# Mutating a minibinder against a YhcG N-terminal domain-containing protein

The target is a bacterial YhcG N-terminal domain-containing protein.

Target sequence: MLDINFNQIIEMIEKRKNNAYRKVNEEMILLYLEVGKFLYELKENSNYGDKITTKASDFMKNNYPTIKGFTKRNIKRMIQFYSTYKEDEIATPLVTQLSWTNNLLILSGAKSKEERHFYLKLSIKNNYSKRELDRQVYFKI

Starting binder sequence: DDDDEEIAINGEFERELAEVIENSSEEEARENMREWFAKFKEKYKDGGEIAKEVLEQAEMFMALLLQ

Co-folded model of the target and the binder:
């Protein structure tokens, strides 16, 4: 019972070493939600329809070429990401704790709000890699 | 398929970056990350369209991290 677990100190050190990574990841996910929201609402309120992703991508490429990551494909994903999780108070604090890749895996693999919540919580608890998360989603089916 | 390639490359980026952070002192981490990322980009410089897209994402992430 009094077997002191000094490995907890190692866990504390590793947590702090990864603090900058986690903060950047959180900001990137929040940015994608904000961009996704802006473009989703523009798409819903205009005649542009699916051309919004191309227009946004072309604008970034032509006017801000040093800003990376705003390809047509990734912008389409930002819109889908927002539309899926908008007004979802359970999911929102969870998605910022996962990498973009793990969020995309859950988006493509989960078929319901409840299933998305399940995989979000599982991923955070077990710190799943991309491959392990993919296996869990597919085998549930 | 394109999604599998993206996931593989981005997964490699995430794992290797975490290892660089884990193995670096606070003072050396920024330079070690720069050196590692330069090599990571070189590995994929002649890759297809998916590799280029992943590198664009990675560049933005690294720009924020190294600020």
């Amino acid at each position: 019972m009094l077997d002191i677990n000094f490995n907890q100190i190692i866990e504390m050190i590793e947590k702090r070493k990864n603090n900058a990574y986690r903060k950047v990841n959180e900001e990137m996910i929040l940015l994608y939600l904000e961009v996704g929201k802006f473009l989703y609402e523009l798409k819903e309120n205009s005649n542009y329809g699916d051309k919004i992703t191309t227009k946004a991508s072309d604008f970034m490429k032509n006017n801000y070429p040093t800003i990376k990551g705003f390809t047509k494909r990734n912008i389409k994903r930002m819109i889908q990401f927002y539309s899926t999780y908008k007004e979802d108070e359970i999911a929102t604090p969870l998605v910022t704790q996962l990498s973009w890749t793990n969020n995309l895996l859950i988006l493509s693999g989960a078929k319901s709000k409840e299933e998305r919540h399940f995989y979000l919580k599982l991923s955070i608890k077990n710190n799943y890699s991309k491959r392990e998360l993919d296996r869990q989603v597919y085998f549930k089916i | 398929d394109d999604d599998d390639e993206e996931i593989a490359i981005n997964g490699e980026f995430e794992r290797e970056l975490a290892e660089v952070i884990e193995n670096s002192s606070e003072e050396e981490a920024r330079e070690n990350m720069r050196e590692w990322f330069a090599k990571f980009k070189e590995k994929y410089k002649d890759g297809g369209e998916i590799a280029k897209e992943v590198l664009e994402q990675a560049e933005m992430f690294m720009a924020l991290l190294l600020q």

All structures and binding effects described here come from computation, not measurement.

## Phe61 to Leu and Leu65 to Ile

Mutating Phe61 to Leu and Leu65 to Ile, in the binder's third helix, is expected to reduce affinity. Originally, Phe61 rests against target Tyr21, Val24, Asn25 and Met28, and Leu65 against target Ala20 and Val24. The new design cannot be placed reliably on the target, so its contacts are unknown. Both replacements remain hydrophobic, suggesting a problem of shape or helix stability. The starting design remains the running best.

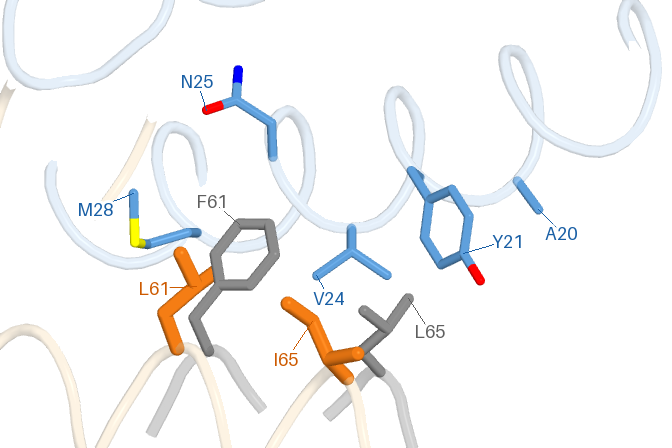
Binder Phe61 to Leu and Leu65 to Ile near target Tyr21, Val24 and Met28, with old side chains gray, new ones orange and target residues blue. Each close-up shows one of several predicted models, with close polar atoms joined by dashes; some don't hold up in repeat predictions, and the text doesn't count them.

## Gln57 to Leu and Leu64 to Phe

Together, Gln57 to Leu and Leu64 to Phe are expected to enhance affinity greatly. On the binder's third helix, Gln57 only grazes the target, whereas Leu57 packs against target Tyr32, Gly69 and Asn74. Phe64 presents a larger surface to the leucine's partners, target Val24 and Met28. Binder Glu6 and Ile7 also gain contact with target Leu104. Better burial of nonpolar surface is a likely explanation, though neither mutation is tested alone. Both carry forward.

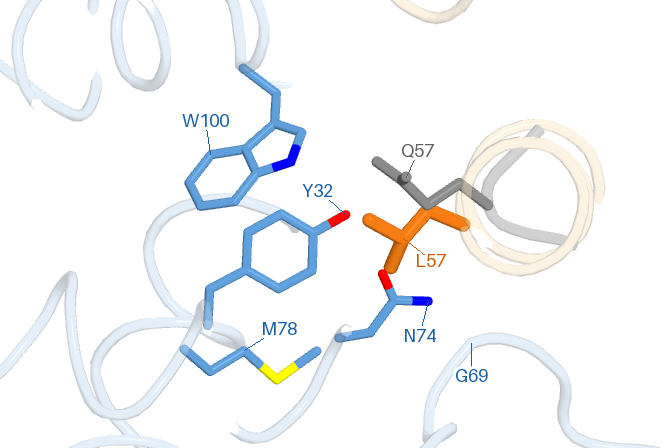
Binder Gln57 to Leu beside target Tyr32, Gly69, Asn74 and Trp100.

## Asn10 to Thr and Met60 to Leu

Adding Asn10 to Thr and Met60 to Leu is computed to be favorable. In the binder's first helix, Thr10 trades a side-chain hydrogen bond to target Thr101 for packing against that residue and neighboring Trp100, while keeping a backbone hydrogen bond. Binder Leu60 touches target Met28 and Phe70, as methionine does. Compact, less flexible side chains may suit these largely nonpolar patches. This design becomes the running best.

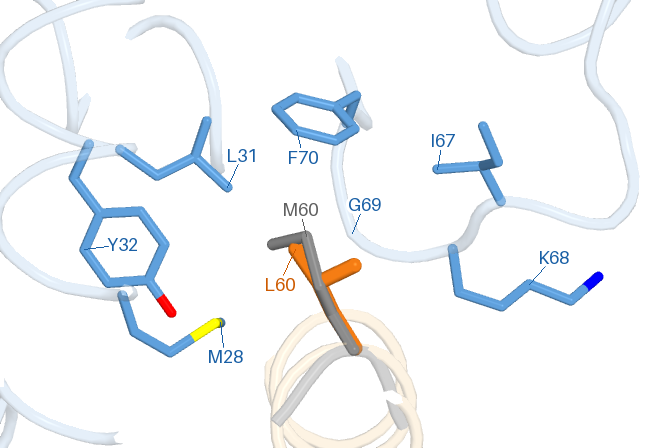
Binder Met60 to Leu near target Met28, Leu31 and Phe70.

## Glu22 to Pro and Glu26 to Thr

The design with Glu22 to Pro and Glu26 to Thr is computed to be strongly unfavorable. Before and after, binder position 22 only brushes target Lys17, and position 26, in the second helix, has no lasting contact. Binder Thr10 loses its backbone hydrogen bond to target Thr101, but contacts explain little of so large an effect. Proline lacks an amide hydrogen and may disturb the first helix. Neither mutation is kept.

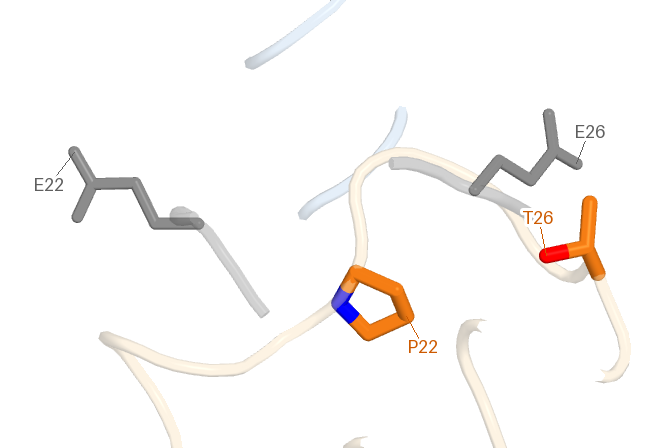
Binder Glu22 to Pro and Glu26 to Thr, with the old binder overlaid on the new pose and no target residue close enough to draw.

## Thr10 to Ser and Phe61 to Asn

Changing Thr10 to Ser and Phe61 to Asn is expected to leave affinity about the same. Ser10 exchanges packing for another hydrogen bond to target Thr101. Asn61 retains only target Met28 from the ring's broad footprint, while binder Leu65 picks up target Tyr21. The large ring therefore appears dispensable here, perhaps because its neighbor compensates. The running best stands.

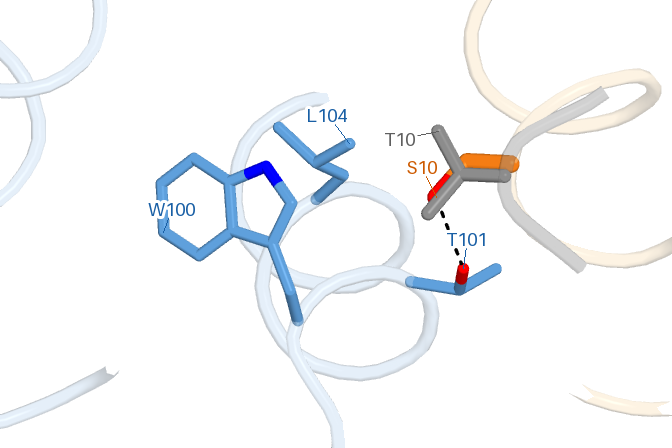
Binder Thr10 to Ser beside target Trp100, Thr101 and Leu104.

## Glu56 to Gln and Leu60 to Lys

With Glu56 to Gln and Leu60 to Lys, a large reduction in affinity is expected. In the running best, Glu56 hydrogen bonds to target Gly69 in a loop, and Leu60 lies against target Met28 and Phe70. No dependable binding pose emerges after mutation. Placing charged lysine against hydrophobic partners is the likelier cause, although the glutamine may contribute. Both are dropped.

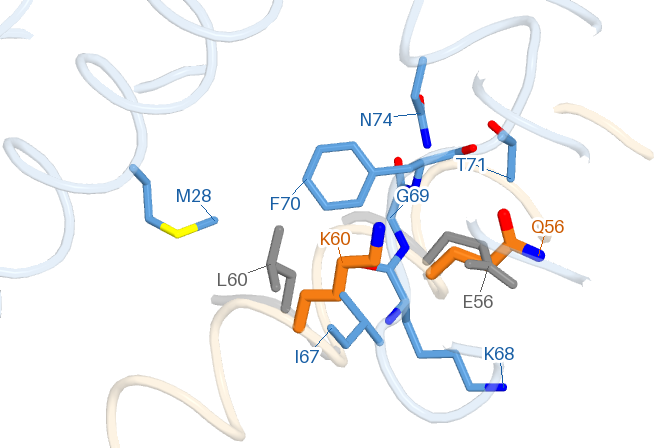
Binder Glu56 to Gln and Leu60 to Lys, overlaid on the earlier pose, near target Met28, Gly69 and Phe70.

## Glu53 to Asp and Phe61 to His

Glu53 to Asp and Phe61 to His, both in the third helix, are expected to enhance affinity. The shorter Asp53 preserves hydrogen bonds to target Thr71 and Asn74 and packing against target Arg73. His61 keeps only the contact with target Met28, while binder Leu57 and Leu65 reach target Trp100 and Tyr21, respectively. Similar shifts accompany Asn61 without benefit, so contacts do not fully explain the gain. Both mutations join the running best.

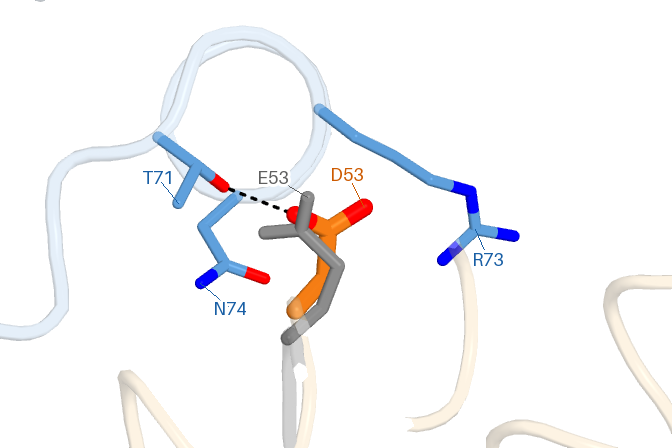
Binder Glu53 to Asp beside target Thr71, Arg73 and Asn74.

## Glu6 to Met and Ile7 to Met

In the first helix, Glu6 to Met with Ile7 to Met is computed to be unfavorable. Glu6 forms salt bridges with target Arg73 and Arg77; uncharged Met6 offers only packing, against target Arg73 and Leu104. Met7 keeps isoleucine's partners, target Leu104 and Leu105. Target Arg73 also switches a salt bridge from binder Asp3 to Asp53. The net loss of charge pairing plausibly accounts for the result, and the design is set aside.

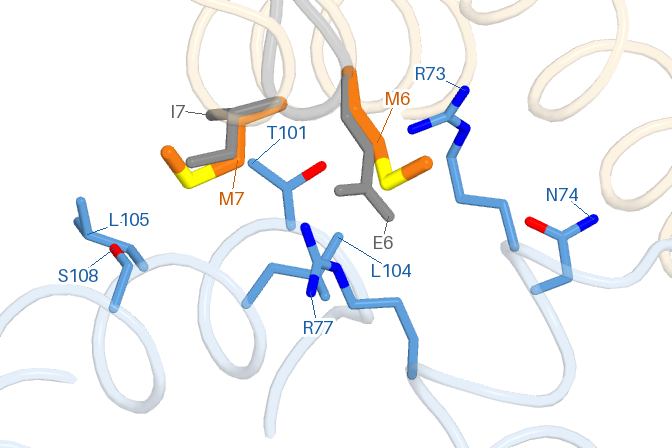
Binder Glu6 to Met and Ile7 to Met near target Arg73, Arg77, Leu104 and Leu105.

## Glu14 to Ser and Leu57 to Tyr

Combining Glu14 to Ser with Leu57 to Tyr is expected to reduce affinity. From the binder's first helix, Glu14 hydrogen bonds to target Ser99 and Thr101 and to the target backbone at Trp100 and Thr101. A carboxylate suits such a site at the start of a helix, and the short Ser14 scarcely reaches it. Tyr57 gains target Met28 but gives up target Gly69. The missing hydrogen bonds, the bulkier ring or both could be responsible. Neither mutation carries forward.

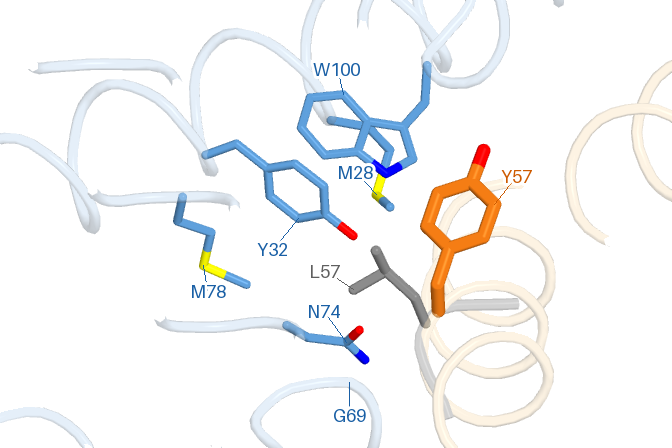
Binder Leu57 to Tyr among target Met28, Tyr32, Gly69 and Trp100.

## Ile7 to Phe and Glu14 to Leu

The pairing of Ile7 to Phe and Glu14 to Leu is computed to be highly unfavorable. Its position on the target is uncertain, leaving only the old contacts to reason from. Leucine cannot reproduce Glu14's side-chain hydrogen bonds, and phenylalanine may crowd the spot where Ile7 meets target Leu104 and Leu105. The running best is unchanged.

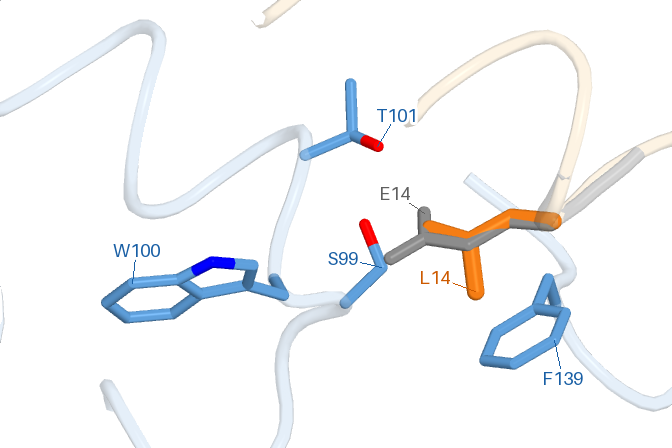
Binder Glu14 to Leu, overlaid on the earlier pose, near target Ser99, Trp100 and Thr101.

## Gly11 to Tyr and Glu56 to Ala

Gly11 to Tyr and Glu56 to Ala are computed to be roughly neutral together. In the first helix, Tyr11 keeps glycine's backbone hydrogen bond to target Thr101 and adds packing there. Ala56 loses touch with target Lys68 and Thr71, but its backbone still bonds to that of target Gly69. Either the glutamate side chain matters little or the mutations offset each other. Neither is adopted.

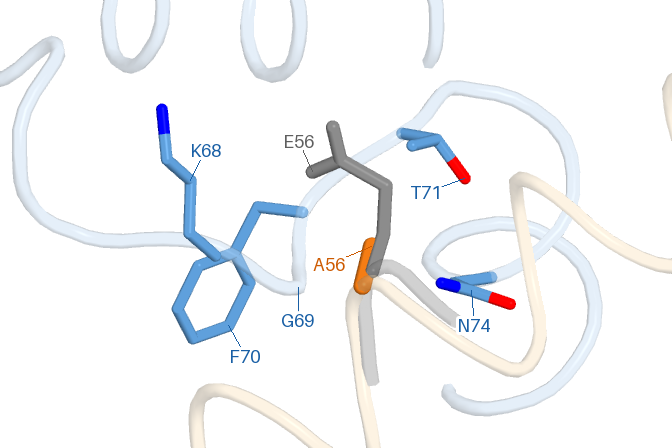
Binder Glu56 to Ala beside target Lys68, Gly69 and Thr71.

## Glu26 to Pro and Glu56 to Thr

After Glu26 to Pro and Glu56 to Thr, expected affinity is essentially unchanged. Binder Glu26 only skims target Lys17, so proline removes little. Thr56 preserves the hydrogen bonding to target Gly69 while shedding contact with target Lys68 and Thr71, again suggesting that a long side chain is optional here. The running best stays in place.

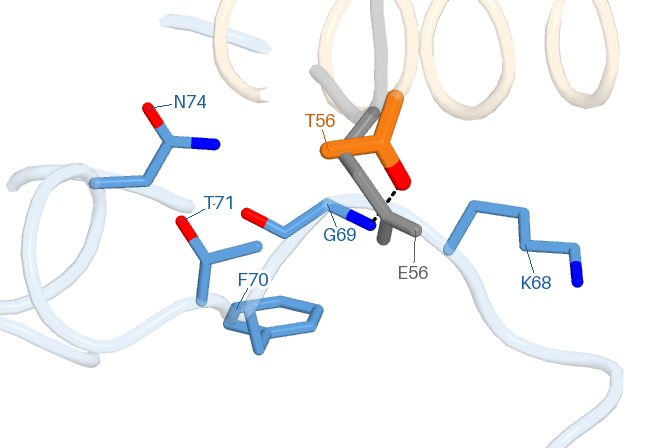
Binder Glu56 to Thr beside target Lys68, Gly69 and Thr71.

## Glu6 to Thr and Leu57 to Phe

Mutating Glu6 to Thr and Leu57 to Phe is expected to reduce affinity. Thr6 hydrogen bonds to target Arg77 but cannot replace glutamate's salt bridges, even though binder Asp2 and Asp53 now pair with target Arg73 in place of binder Asp3. Phe57, like Tyr57, exchanges target Gly69 for Met28. Lost charge and added bulk are both plausible causes, and both mutations are discarded.

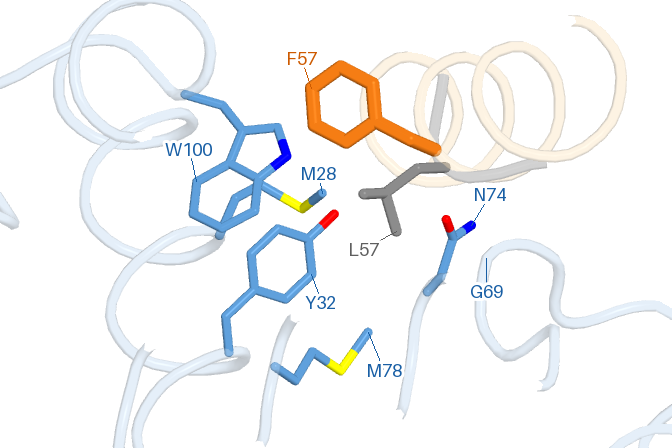
Binder Leu57 to Phe among target Met28, Tyr32, Gly69 and Trp100.

## Glu6 to Met and Leu17 to Glu

A design carrying Glu6 to Met and Leu17 to Glu is computed to be unfavorable. Met6 again forfeits the salt bridges to target Arg73 and Arg77. Binder position 17, in the first helix, has no persistent target contact with either side chain. Losing Glu6 is the common thread across different companion mutations, which strengthens the inference that its charge matters. The running best is retained.

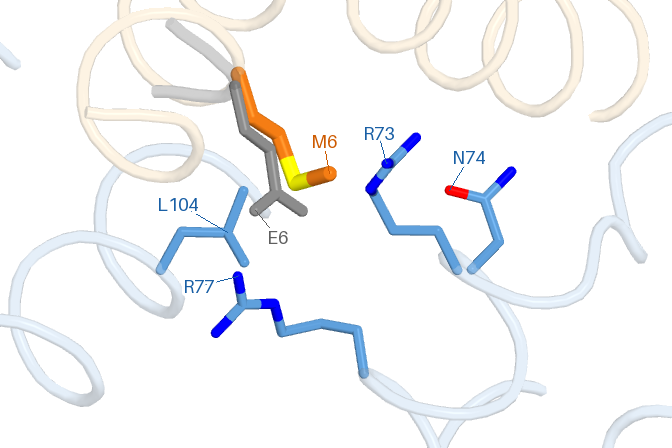
Binder Glu6 to Met near target Arg73, Arg77 and Leu104.

## Glu56 to Asp and Glu59 to Gly

For Glu56 to Asp with Glu59 to Gly, no appreciable change in affinity is expected. Asp56 maintains the hydrogen bonds to target Gly69. Gly59 largely loses glutamate's packing against target Lys68, but binder Leu60 gains contact with target Lys68 and Gly69, possibly compensating. These third-helix mutations are not carried forward.

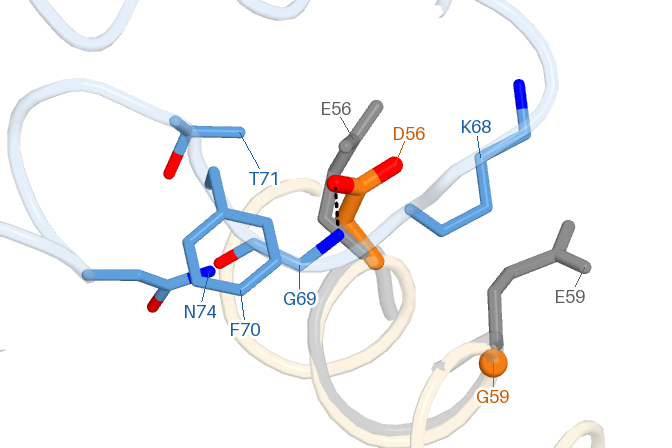
Binder Glu56 to Asp and Glu59 to Gly near target Lys68, Gly69 and Thr71.

## Glu14 to Leu and Asp53 to Ser

Glu14 to Leu together with Asp53 to Ser is expected to reduce affinity sharply. The model yields no trustworthy complex. Leucine removes the carboxylate that bonds to target Ser99, Trp100 and Thr101, while serine removes a negative charge beside target Arg73. The similar outcome of the earlier Leu14 design points toward position 14, without isolating it. Neither mutation is kept.

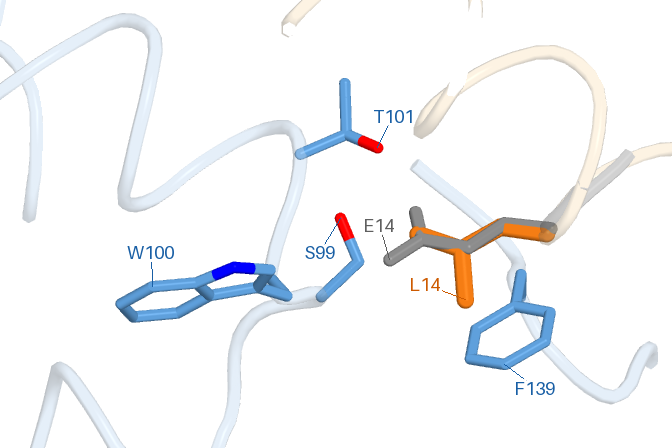
Binder Glu14 to Leu, superimposed on the earlier pose, beside target Ser99, Trp100 and Thr101.

## The overall best design

The overall best combines Asn10 to Thr, Glu53 to Asp, Gln57 to Leu, Met60 to Leu, Phe61 to His and Leu64 to Phe. Together they are expected to enhance affinity greatly over the start, and the interface is predicted with confidence.

Final binder sequence: DDDDEEIAITGEFERELAEVIENSSEEEARENMREWFAKFKEKYKDGGEIAKDVLELAELHMAFLLQ

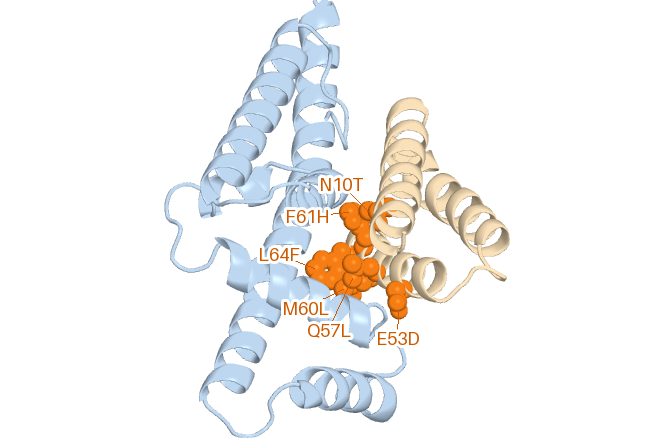
The final complex, with the target pale blue, the binder pale orange and side chains that differ from the start as orange spheres.

## What this target wants from a binder

On the binder's first helix, the predictions favor well-placed acids: Asp3 and Glu6 facing target Arg73 and Arg77, and Glu14 hydrogen bonding to target Ser99, Trp100 and Thr101. Between them, binder Ile7 and Thr10 supply compact packing around target Leu104.

On the third helix, they favor hydrophobic side chains: Leu57 against target Tyr32 and Trp100, Leu60 against target Met28 and Phe70, Phe64 against target Met28 and Leu31, and Leu65 against target Tyr21 and Val24. Binder Asp53 adds a hydrogen bond to target Thr71, and position 61 accommodates a polar histidine. Binder position 56 accepts Ala, Thr or Asp, each preserving its backbone bond to target Gly69.

Because the mutations come in pairs, individual causes remain inferences. The predictions nonetheless argue against removing the acid at binder position 6 or 14, enlarging Leu57 to an aromatic ring, putting lysine at position 60, placing proline at position 22, or combining Leu61 with Ile65.